Nanobody variants against an integrating conjugative element protein

Target, an integrating conjugative element protein: MNRRRWVTLCICLWWTVGALGAPSQLPDPRALTWALPVHSTRLSPGAVSPRTLKLPGFTPLFLVGHDAASLEWLAKHAQTLQDLGASGLAVEVADAPALRRIQAAAPGLDIWPVSGDDIAERLELEHYPVLITPTGLEQ

Starting nanobody (both chains numbered sequentially): QWQLVESGGGLVQAGGSLRLSCTASGFTIGHYVLGWYRQTAGNEREWVAFIIPAPNPFYADSVKGRFTISRDNAKNTVYLQMNSLKPEDTAVYYCAARRAHRPDISWGQGTPVTVSS

The predicted pose of the binder on its target:
């Protein structure tokens, strides 16, 4: 057993095996169950006051959780979000069934299980559901 | 008609940096999931990083803290900033794009990166 070959194979196999799933494909948000659970310590369900933003080039983004208000908001606004070409973050989601419930509320949208803490810090957000556009926050 | 063109690859010493660029033509990237993959000889491509149409990036464990993916929708370009490069980062790097709700992936032709000891 060559030590150089074994070490190289272990490193490559560990990372390759850990990354294997759909290696020739970009990730599908429905397949990101390995990213669960998702928690966002800076965010909670609640009211969002409209606010003007200046984010030229920002692609519309919405944040939702697994709470009932998020699911109702998502179903109510699904067509508007689709028309905008918005992408979603599921910022508080415990498990795969919860993720599936969120995604089923708006099946025409990509909704990614991702912590919202980075965007919440950058934009001083505290609550979801919320739509973020180049010109402002909307609920 | 649709193209992704990578640039910025080359030879670099371990510990060095490279910035890969991938420019799209024939479509605008604003609503696309964009990613970088890499491939060594005899192996399948492995994902390195991807970025959804929002600012949120995702990274493979082997590159977290060293690589940064970003997008510039105005220039129709996605970048991979690679810092603290290691010999095991040696690979051909491919840009990839997928529109939301579509399974089809557009691939670039690849840009080779060699990290010497």
């Amino acid at each position: 057993m060559n030590r150089r070959r074994w070490v190289t194979l272990c490193i490559c196999l560990w990372w390759t095996v850990g990354a294997l799933g759909a290696p020739s494909q970009l990730p599908d948000p429905r397949a990101l169950t390995w990213a669960l659970p998702v928690h966002s310590t800076r965010l909670s369900p609640g009211a969002v006051s409209p606010r003007t933003l200046k984010l030229p080039g920002f692609t519309p983004l919405f944040l939702v959780g697994h709470d009932a208000a998020s699911l109702e908001w998502l179903a109510k606004h699904a067509q508007t979000l689709q028309d905008l070409g918005a992408s979603g973050l599921a910022v508080e989601v415990a498990d795969a069934p919860a993720l599936r419930r969120i995604q089923a509320a708006a099946p025409g949208l990509d909704i990614w299980p991702v912590s919202g803490d980075d965007i919440a810090e950058r934009l001083e957000l505290e609550h979801y559901p919320v739509l973020i556009t180049p010109t402002g926050l909307e609920q | 008609q649709w193209q992704l063109v990578e640039s910025g690859g080359g030879l670099v010493q371990a510990g060095g940096s490279l910035r890969l660029s991938c420019t799209a033509s024939g479509f605008t990237i604003g609503h696309y999931v964009l990613g970088w993959y890499r491939q060594t000889a005899g192996n399948e491509r492995e994902w390195v990083a991807f970025i959804i149409p929002a600012p949120n990036p995702f990274y493979a464990d082997s590159v977290k803290g060293r690589f940064t993916i970003s997008r510039d929708n105005a220039k129709n370009t996605v970048y991979l900033q690679m810092n603290s490069l290691k010999p095991e980062d040696t690979a051909v790097y491919y840009c990839a794009a997928r529109r939301a709700h579509r399974p089809d992936i557009s691939w670039g032709q690849g840009t080779p990166v060699t990290v010497s000891s």

Every structure and binding outcome described here was predicted by computation, and none was measured.

Step 1. In the binder's CDR2, phenylalanine 50 was mutated to methionine and alanine 54 to serine. Phe50 had rested against target Pro27 and Trp112, and Ala54 against target Leu61. The pair was predicted to destabilize the complex and was dropped. No reliable binding geometry emerged. Losing an aromatic ring or adding a hydroxyl could each weaken nonpolar packing, but their effects were not separated.

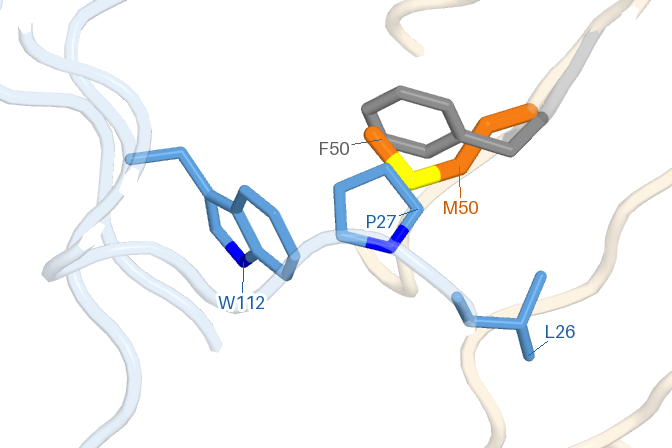
Phenylalanine 50 to methionine, overlaid on the parent pose near target Leu26, Pro27 and Trp112, with the old side chain gray, the new one orange and target residues blue. Each close-up shows one of several predicted models, with close polar atoms joined by dashes; the text counts only contacts that most of the models share.

Step 2. Proline 53 of CDR2, which only grazed target Thr59 and Ser87, was changed to glutamine. The predicted complex was less stable, so the starting nanobody remained the parent sequence. The variant could not be placed with confidence. Since the proline made so little contact, its contribution may have been to hold the loop in shape.

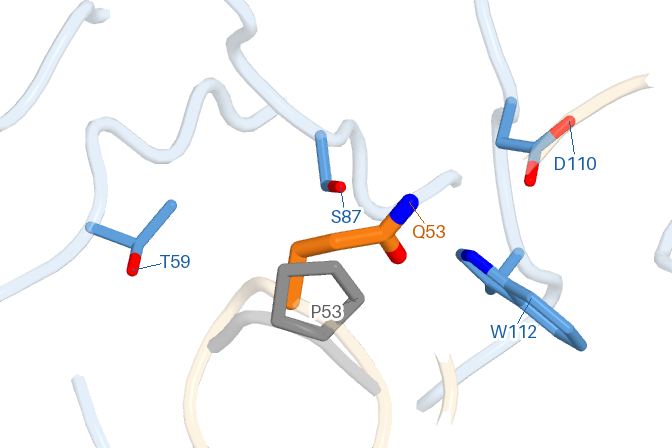
Proline 53 to glutamine, overlaid on the parent pose near target Thr59, Ser87, Asp110 and Trp112.

Step 3. Isoleucine 52 to leucine in CDR2 was combined with isoleucine 105 to threonine in CDR3. Ile52 had touched target Trp112, while Ile105 lay against target Gln25 and Leu26. Together they were predicted to destabilize the complex, and neither was kept. The new contacts were uncertain. One mutation reshaped a hydrophobic side chain and the other made one smaller and more polar, so either could have loosened the fit.

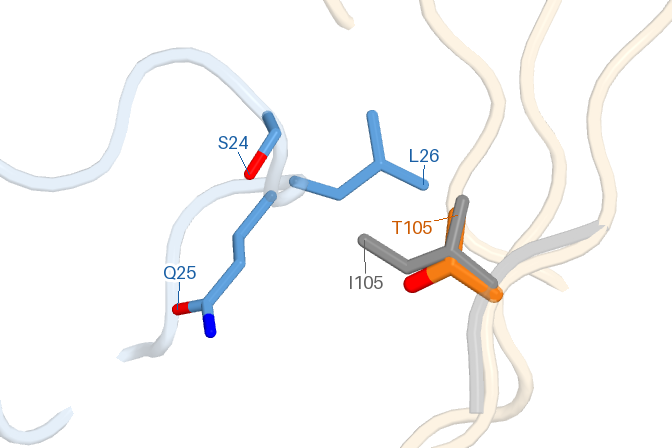
Isoleucine 105 to threonine, overlaid on the parent pose near target Ser24, Gln25 and Leu26.

Step 4. Glycine 30 in CDR1 was mutated to serine, and histidine 101 in CDR3 to asparagine. The Gly30 backbone had hydrogen-bonded to target Thr59. His101 had lain along target Gly108, Leu109 and Asp110, bonding to the backbone of Gly108 and Asp110. A large stabilization of the complex was predicted, and this variant became the parent sequence. Asn101 hydrogen-bonded to the target backbone at Ala86 and Asp110, kept the Leu109 contact and bonded to Asp110 through its own backbone. Ser30 only brushed target Thr59, which binder His31 now touched. The compact amide may suit these backbone groups better than a ring, although neither mutation was tested alone.

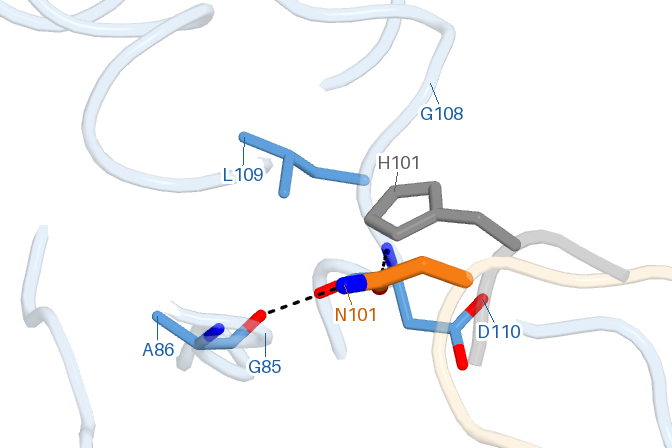
Histidine 101 to asparagine, with the old binder overlaid on the new pose near target Ala86, Gly108, Leu109 and Asp110.

Step 5. Arginine 98 of CDR3, which leaned on target Leu26 and formed a salt bridge with target Asp110, was mutated to histidine. This was predicted to destabilize the complex greatly, and arginine stayed. No dependable pose was obtained. Histidine is shorter and mostly uncharged at neutral pH, so it probably could not replace the salt bridge.

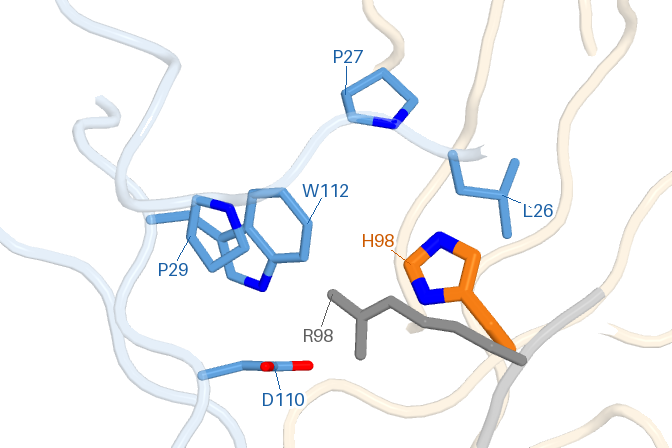
Arginine 98 to histidine, overlaid on the parent pose near target Leu26, Pro27 and Asp110.

Step 6. Binder isoleucine 52, in contact with target Trp112, was changed to leucine, this time alone. The modelled complex was far less stable, and the mutation was discarded. The variant had no well-defined position on the target. The two side chains match in size but branch at different carbons, suggesting that shape mattered here as well as hydrophobicity.

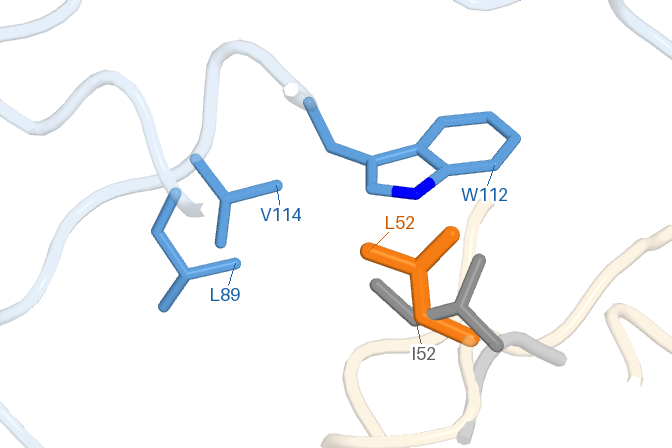
Isoleucine 52 to leucine, beside target Leu89, Trp112 and Val114.

Step 7. Isoleucine 105 of CDR3, which in the parent sequence touched target Gln25, was mutated to leucine. The mutation was predicted to stabilize the complex and was carried forward. The binder shifted, and Leu105 settled against target Pro27. Branching farther from the backbone may have helped the side chain fit this target loop, though the shift made it hard to credit any one contact.

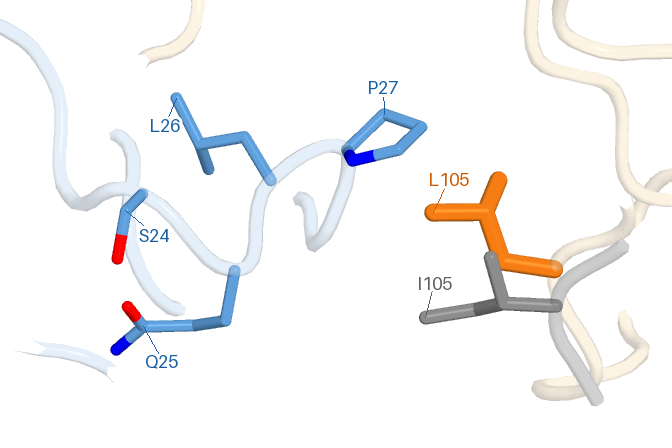
Isoleucine 105 to leucine, beside target Ser24, Gln25, Leu26 and Pro27.

Step 8. Isoleucine 52 to leucine was tried in the new parent sequence, where binder Ile52 still met target Trp112. Strong destabilization of the complex was again predicted, and isoleucine was retained. No trustworthy pose resulted. Leucine at binder position 105 had apparently not relaxed the shape requirement at position 52.

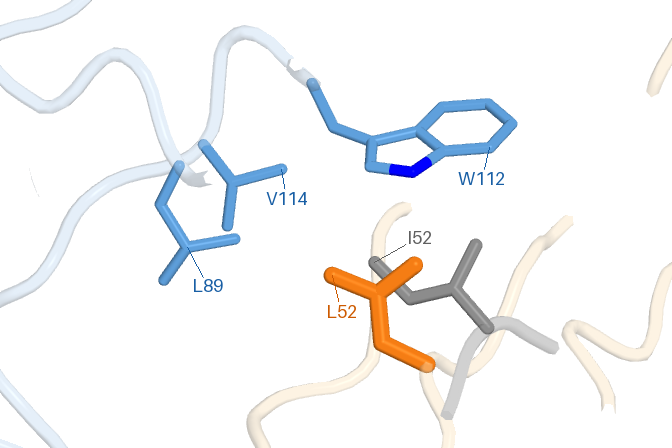
Isoleucine 52 to leucine in the binder carrying Leu105, beside target Leu89, Trp112 and Val114.

Step 9. Binder isoleucine 52, packed against target Trp112, was next mutated to proline. Proline was predicted to destabilize the complex severely and was not kept. It still reached Trp112, but the binder moved. Binder Tyr37 gained contact with target Pro27, while Ser30 lost a backbone hydrogen bond to target Thr59, His31 left that same threonine, and Ala54 left target Leu61. Proline's constrained backbone may have altered CDR2 and so displaced the neighboring contacts.

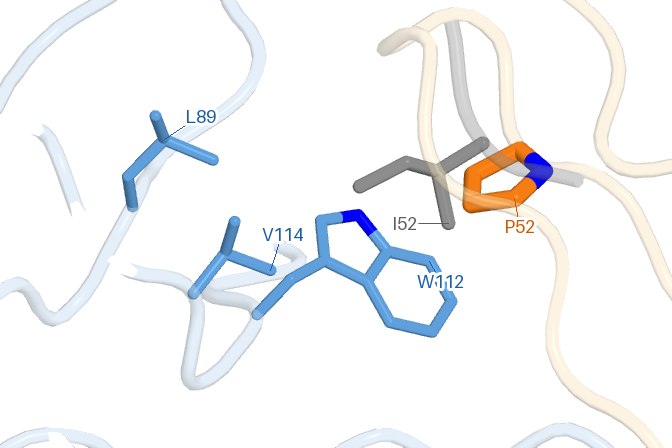
Isoleucine 52 to proline, beside target Leu89, Trp112 and Val114.

Step 10. The same binder residue facing target Trp112, isoleucine 52, was changed to asparagine. The prediction was a much less stable complex, leaving the parent sequence unchanged. New contacts could not be assigned reliably. A polar amide was probably a poor substitute for a hydrocarbon surface fitted against the indole ring.

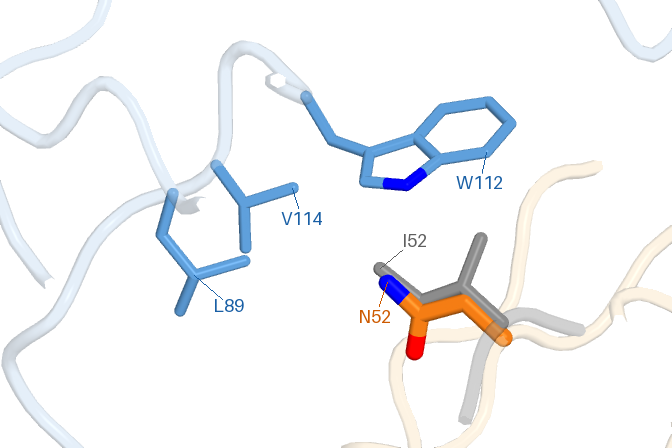
Isoleucine 52 to asparagine, overlaid on the parent pose near target Leu89, Trp112 and Val114.

Step 11. Alanine 100 of CDR3, in marginal contact with target Ser87 and Asp110, was mutated to lysine. This was predicted to destabilize the complex substantially, so alanine remained. Lys100 hydrogen-bonded to the backbone of target Gly85 in a shifted pose. Binder Arg98 gained contact with target Leu26 but lost its bond to the backbone of target Pro27, and binder His31 and Val33 parted from target Thr59 and Pro27, respectively. Accommodating the long, charged side chain probably cost more than its hydrogen bond returned.

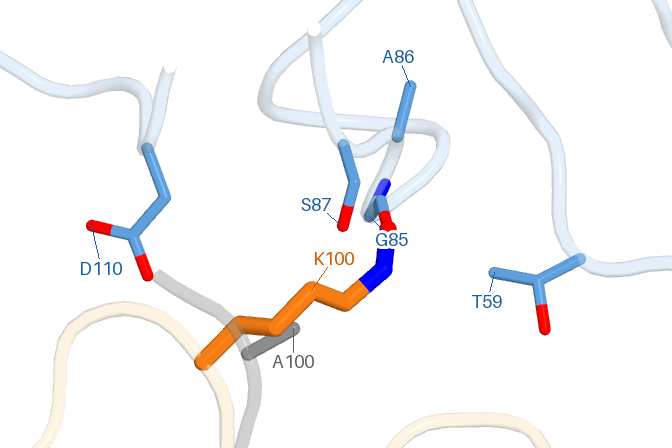
Alanine 100 to lysine, beside target Thr59, Gly85, Ser87 and Asp110.

Step 12. Two CDR3 mutations were combined, asparagine 101 to leucine and aspartate 104 to arginine. Asn101 had hydrogen-bonded to target Ala86 and Asp110 and touched target Leu109, whereas Asp104 had no consistent partner. The pair was dropped after a large predicted destabilization of the complex. Leu101 lay against target Gly108 without those bonds, and Arg104 made no lasting contact. As the pose moved, binder Val33 and Leu105 left target Pro27 and binder Trp47 reached it. Binder His31 bonded to the target Gly85 backbone, and binder Tyr37 met target Leu26. Losing the amide was a plausible cause, but the charge reversal may also have contributed.

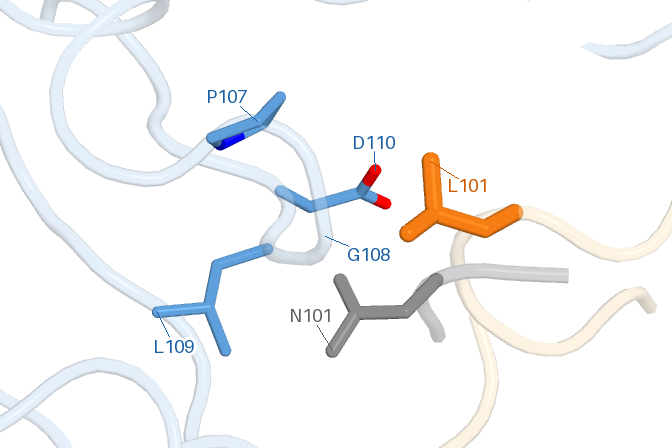
Asparagine 101 to leucine, with the old binder overlaid on the new pose near target Gly108, Leu109 and Asp110.

Step 13. Phenylalanine 58 of CDR2, nestled among target Leu32, Trp34, Trp112 and Val114, was changed to glutamate. The mutation was predicted to destabilize the complex greatly and was discarded. No convincing bound arrangement was found. A carboxylate would probably be costly to bury in this hydrophobic patch and could not reproduce the ring's packing.

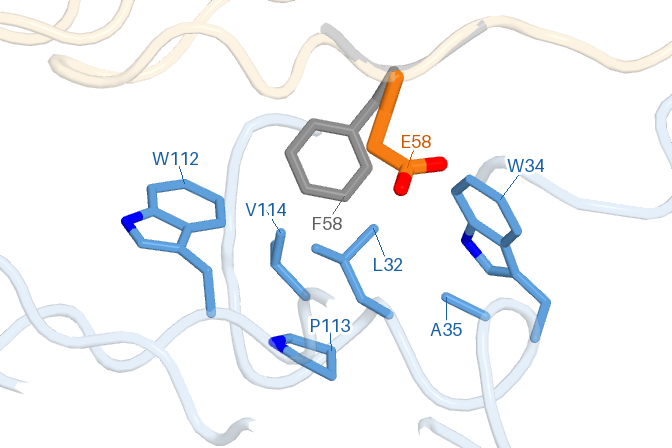
Phenylalanine 58 to glutamate, overlaid on the parent pose near target Leu32, Trp34, Trp112 and Val114.

Step 14. Binder phenylalanine 58, on that same target patch, was mutated to tyrosine. Here too the computed complex was far less stable, and phenylalanine stayed. Tyr58 kept its contacts with target Leu32, Trp34 and Trp112 and hydrogen-bonded to the backbone of target Pro113, but no longer rested on Val114. The pose shifted, with binder Tyr37 gaining target Leu26 and binder Leu105 losing target Pro27. The site may have had no room for a hydroxyl without an unfavorable rearrangement.

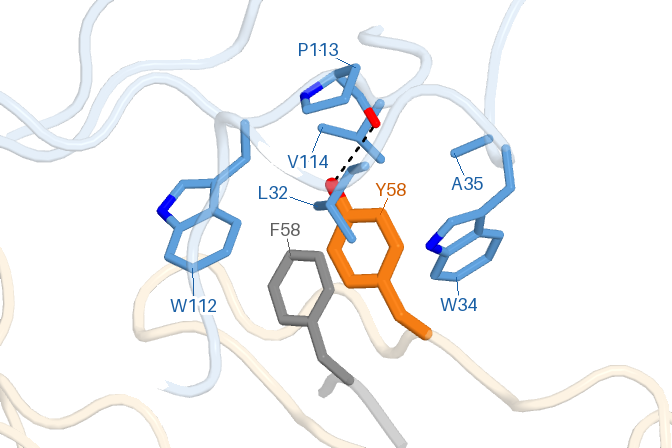
Phenylalanine 58 to tyrosine, beside target Leu32, Trp34, Trp112, Pro113 and Val114.

Step 15. Aspartate 104 of CDR3, which had no persistent contact with the target, was changed to threonine. Threonine was predicted to destabilize the complex and was not adopted. It only skimmed target Gln25, and the binder shifted. Target Pro27 lost its contact with binder Val33 and its hydrogen bond from binder Arg98, but gained binder Trp47. Binder Ala100 met target Asp110, and Asn101 traded a bond to the target backbone at Ala86 for one at Gly108. These exchanges did not clearly explain the result.

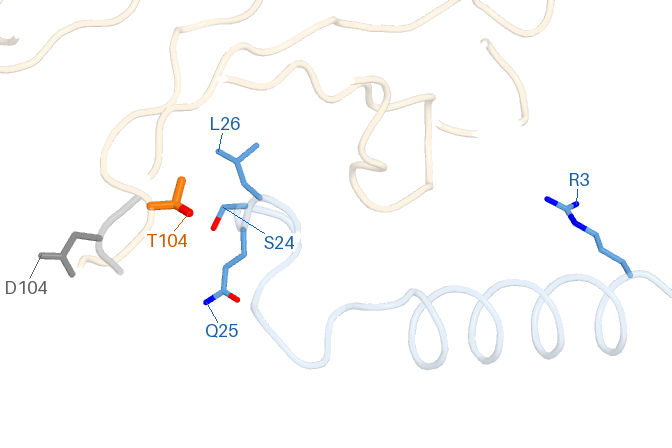
Aspartate 104 to threonine, beside target Arg3, Ser24, Gln25 and Leu26.

Step 16. Histidine 31 of CDR1, which rested on target Thr59, was mutated to asparagine. The complex was predicted to be more stable, and the variant became the parent sequence. Asn31 kept the Thr59 contact and hydrogen-bonded to the backbone of target Gly85, as histidine had in the starting nanobody. In the adjusted pose, binder Pro53 and Leu105 lost their packing against target Thr59 and Pro27, respectively. The smaller amide may have engaged Thr59 and Gly85 together more easily than the ring did.

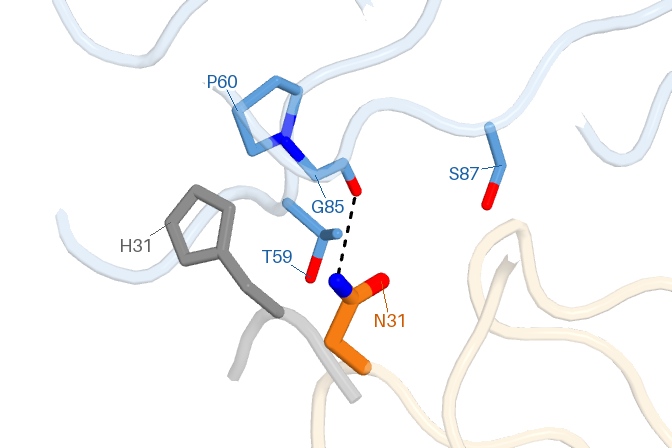
Histidine 31 to asparagine, beside target Thr59, Pro60, Gly85 and Ser87.

Step 17. Asparagine 31 to threonine in CDR1 was paired with asparagine 56 to aspartate in CDR2. Asn31 had engaged target Thr59 and Gly85, and Asn56 had touched target Val114. These mutations were predicted to destabilize the complex sharply, and both were dropped. The binder's placement was uncertain. Threonine may have been too short to reach Gly85, or aspartate's charge unwelcome beside the nonpolar valine, and the step could not distinguish these causes.

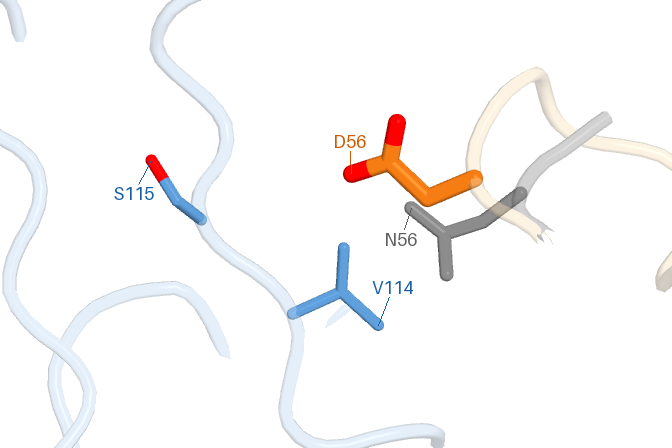
Asparagine 56 to aspartate, beside target Val114 and Ser115.

Step 18. Binder asparagine 31 was mutated to aspartate, and arginine 102 of CDR3 to serine. Asn31 had touched target Thr59 and bonded to the target Gly85 backbone, while Arg102 had no regular partner. Predicted to destabilize the complex, the pair was set aside. Asp31 lost the bond and scarcely reached Thr59, and Ser102 remained unengaged. Charged aspartate cannot donate a side-chain hydrogen bond to a backbone carbonyl, which could explain the result, although an effect of Ser102 was not excluded.

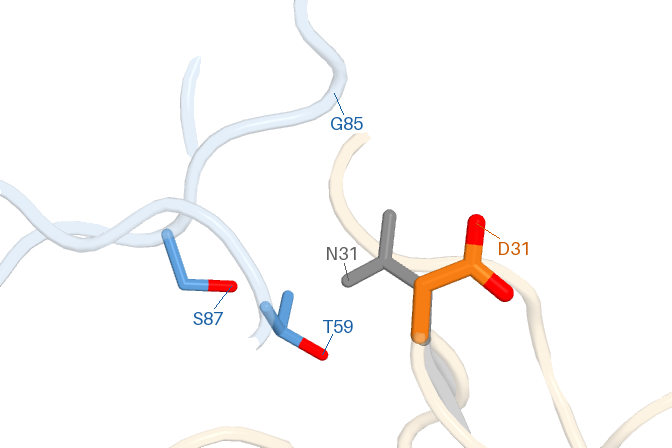
Asparagine 31 to aspartate, beside target Thr59, Gly85 and Ser87.

The best design overall was the variant from step 16, which carried glycine 30 to serine, histidine 31 to asparagine, histidine 101 to asparagine and isoleucine 105 to leucine. Its interface was modelled with confidence, and its complex was predicted to be far more stable than that of the starting nanobody.

Final sequence: QWQLVESGGGLVQAGGSLRLSCTASGFTISNYVLGWYRQTAGNEREWVAFIIPAPNPFYADSVKGRFTISRDNAKNTVYLQMNSLKPEDTAVYYCAARRANRPDLSWGQGTPVTVSS

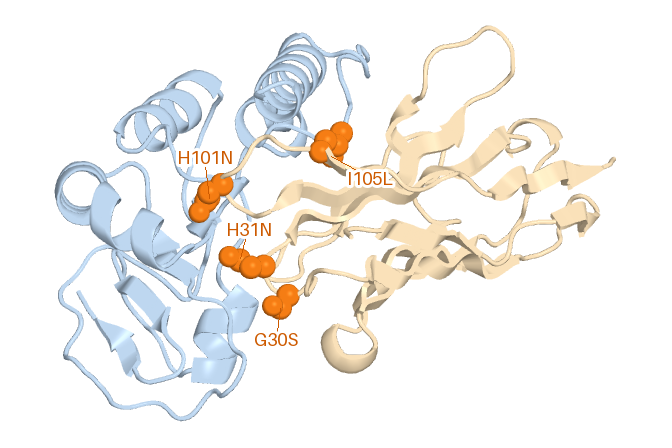
The whole final complex, with the target pale blue, the binder pale orange and side chains that differ from the start as orange spheres.

Against this target, the predictions favored closely fitted nonpolar side chains around target Trp112. Binder Val33, Phe50 and Ile52 contacted that ring, while binder Phe58 covered target Leu32, Trp34 and Val114. Isoleucine at position 52 and phenylalanine at 58 far outperformed every single substitution tried there. Along the target loop from Ser24 to Pro27, leucine was preferred to isoleucine at binder position 105, and the untested framework residues Tyr37 and Trp47 supplied further contacts.

At the polar sites, the predictions favored arginine at binder position 98 for a salt bridge to target Asp110, and neutral amides at positions 31 and 101 for hydrogen bonds to the target backbone at Gly85, Ala86 and Asp110. Support for binder Asn101, like that for Ser30, Phe50, Ala54 and Asn56, came only from paired mutations. The predictions argued against polar groups at positions 52 and 58, and against assuming that lightly engaged binder residues such as Pro53, Ala100 and Asp104 were free to change. An added hydrogen bond, as with Tyr58 or Lys100, was not enough on its own to improve predicted binding.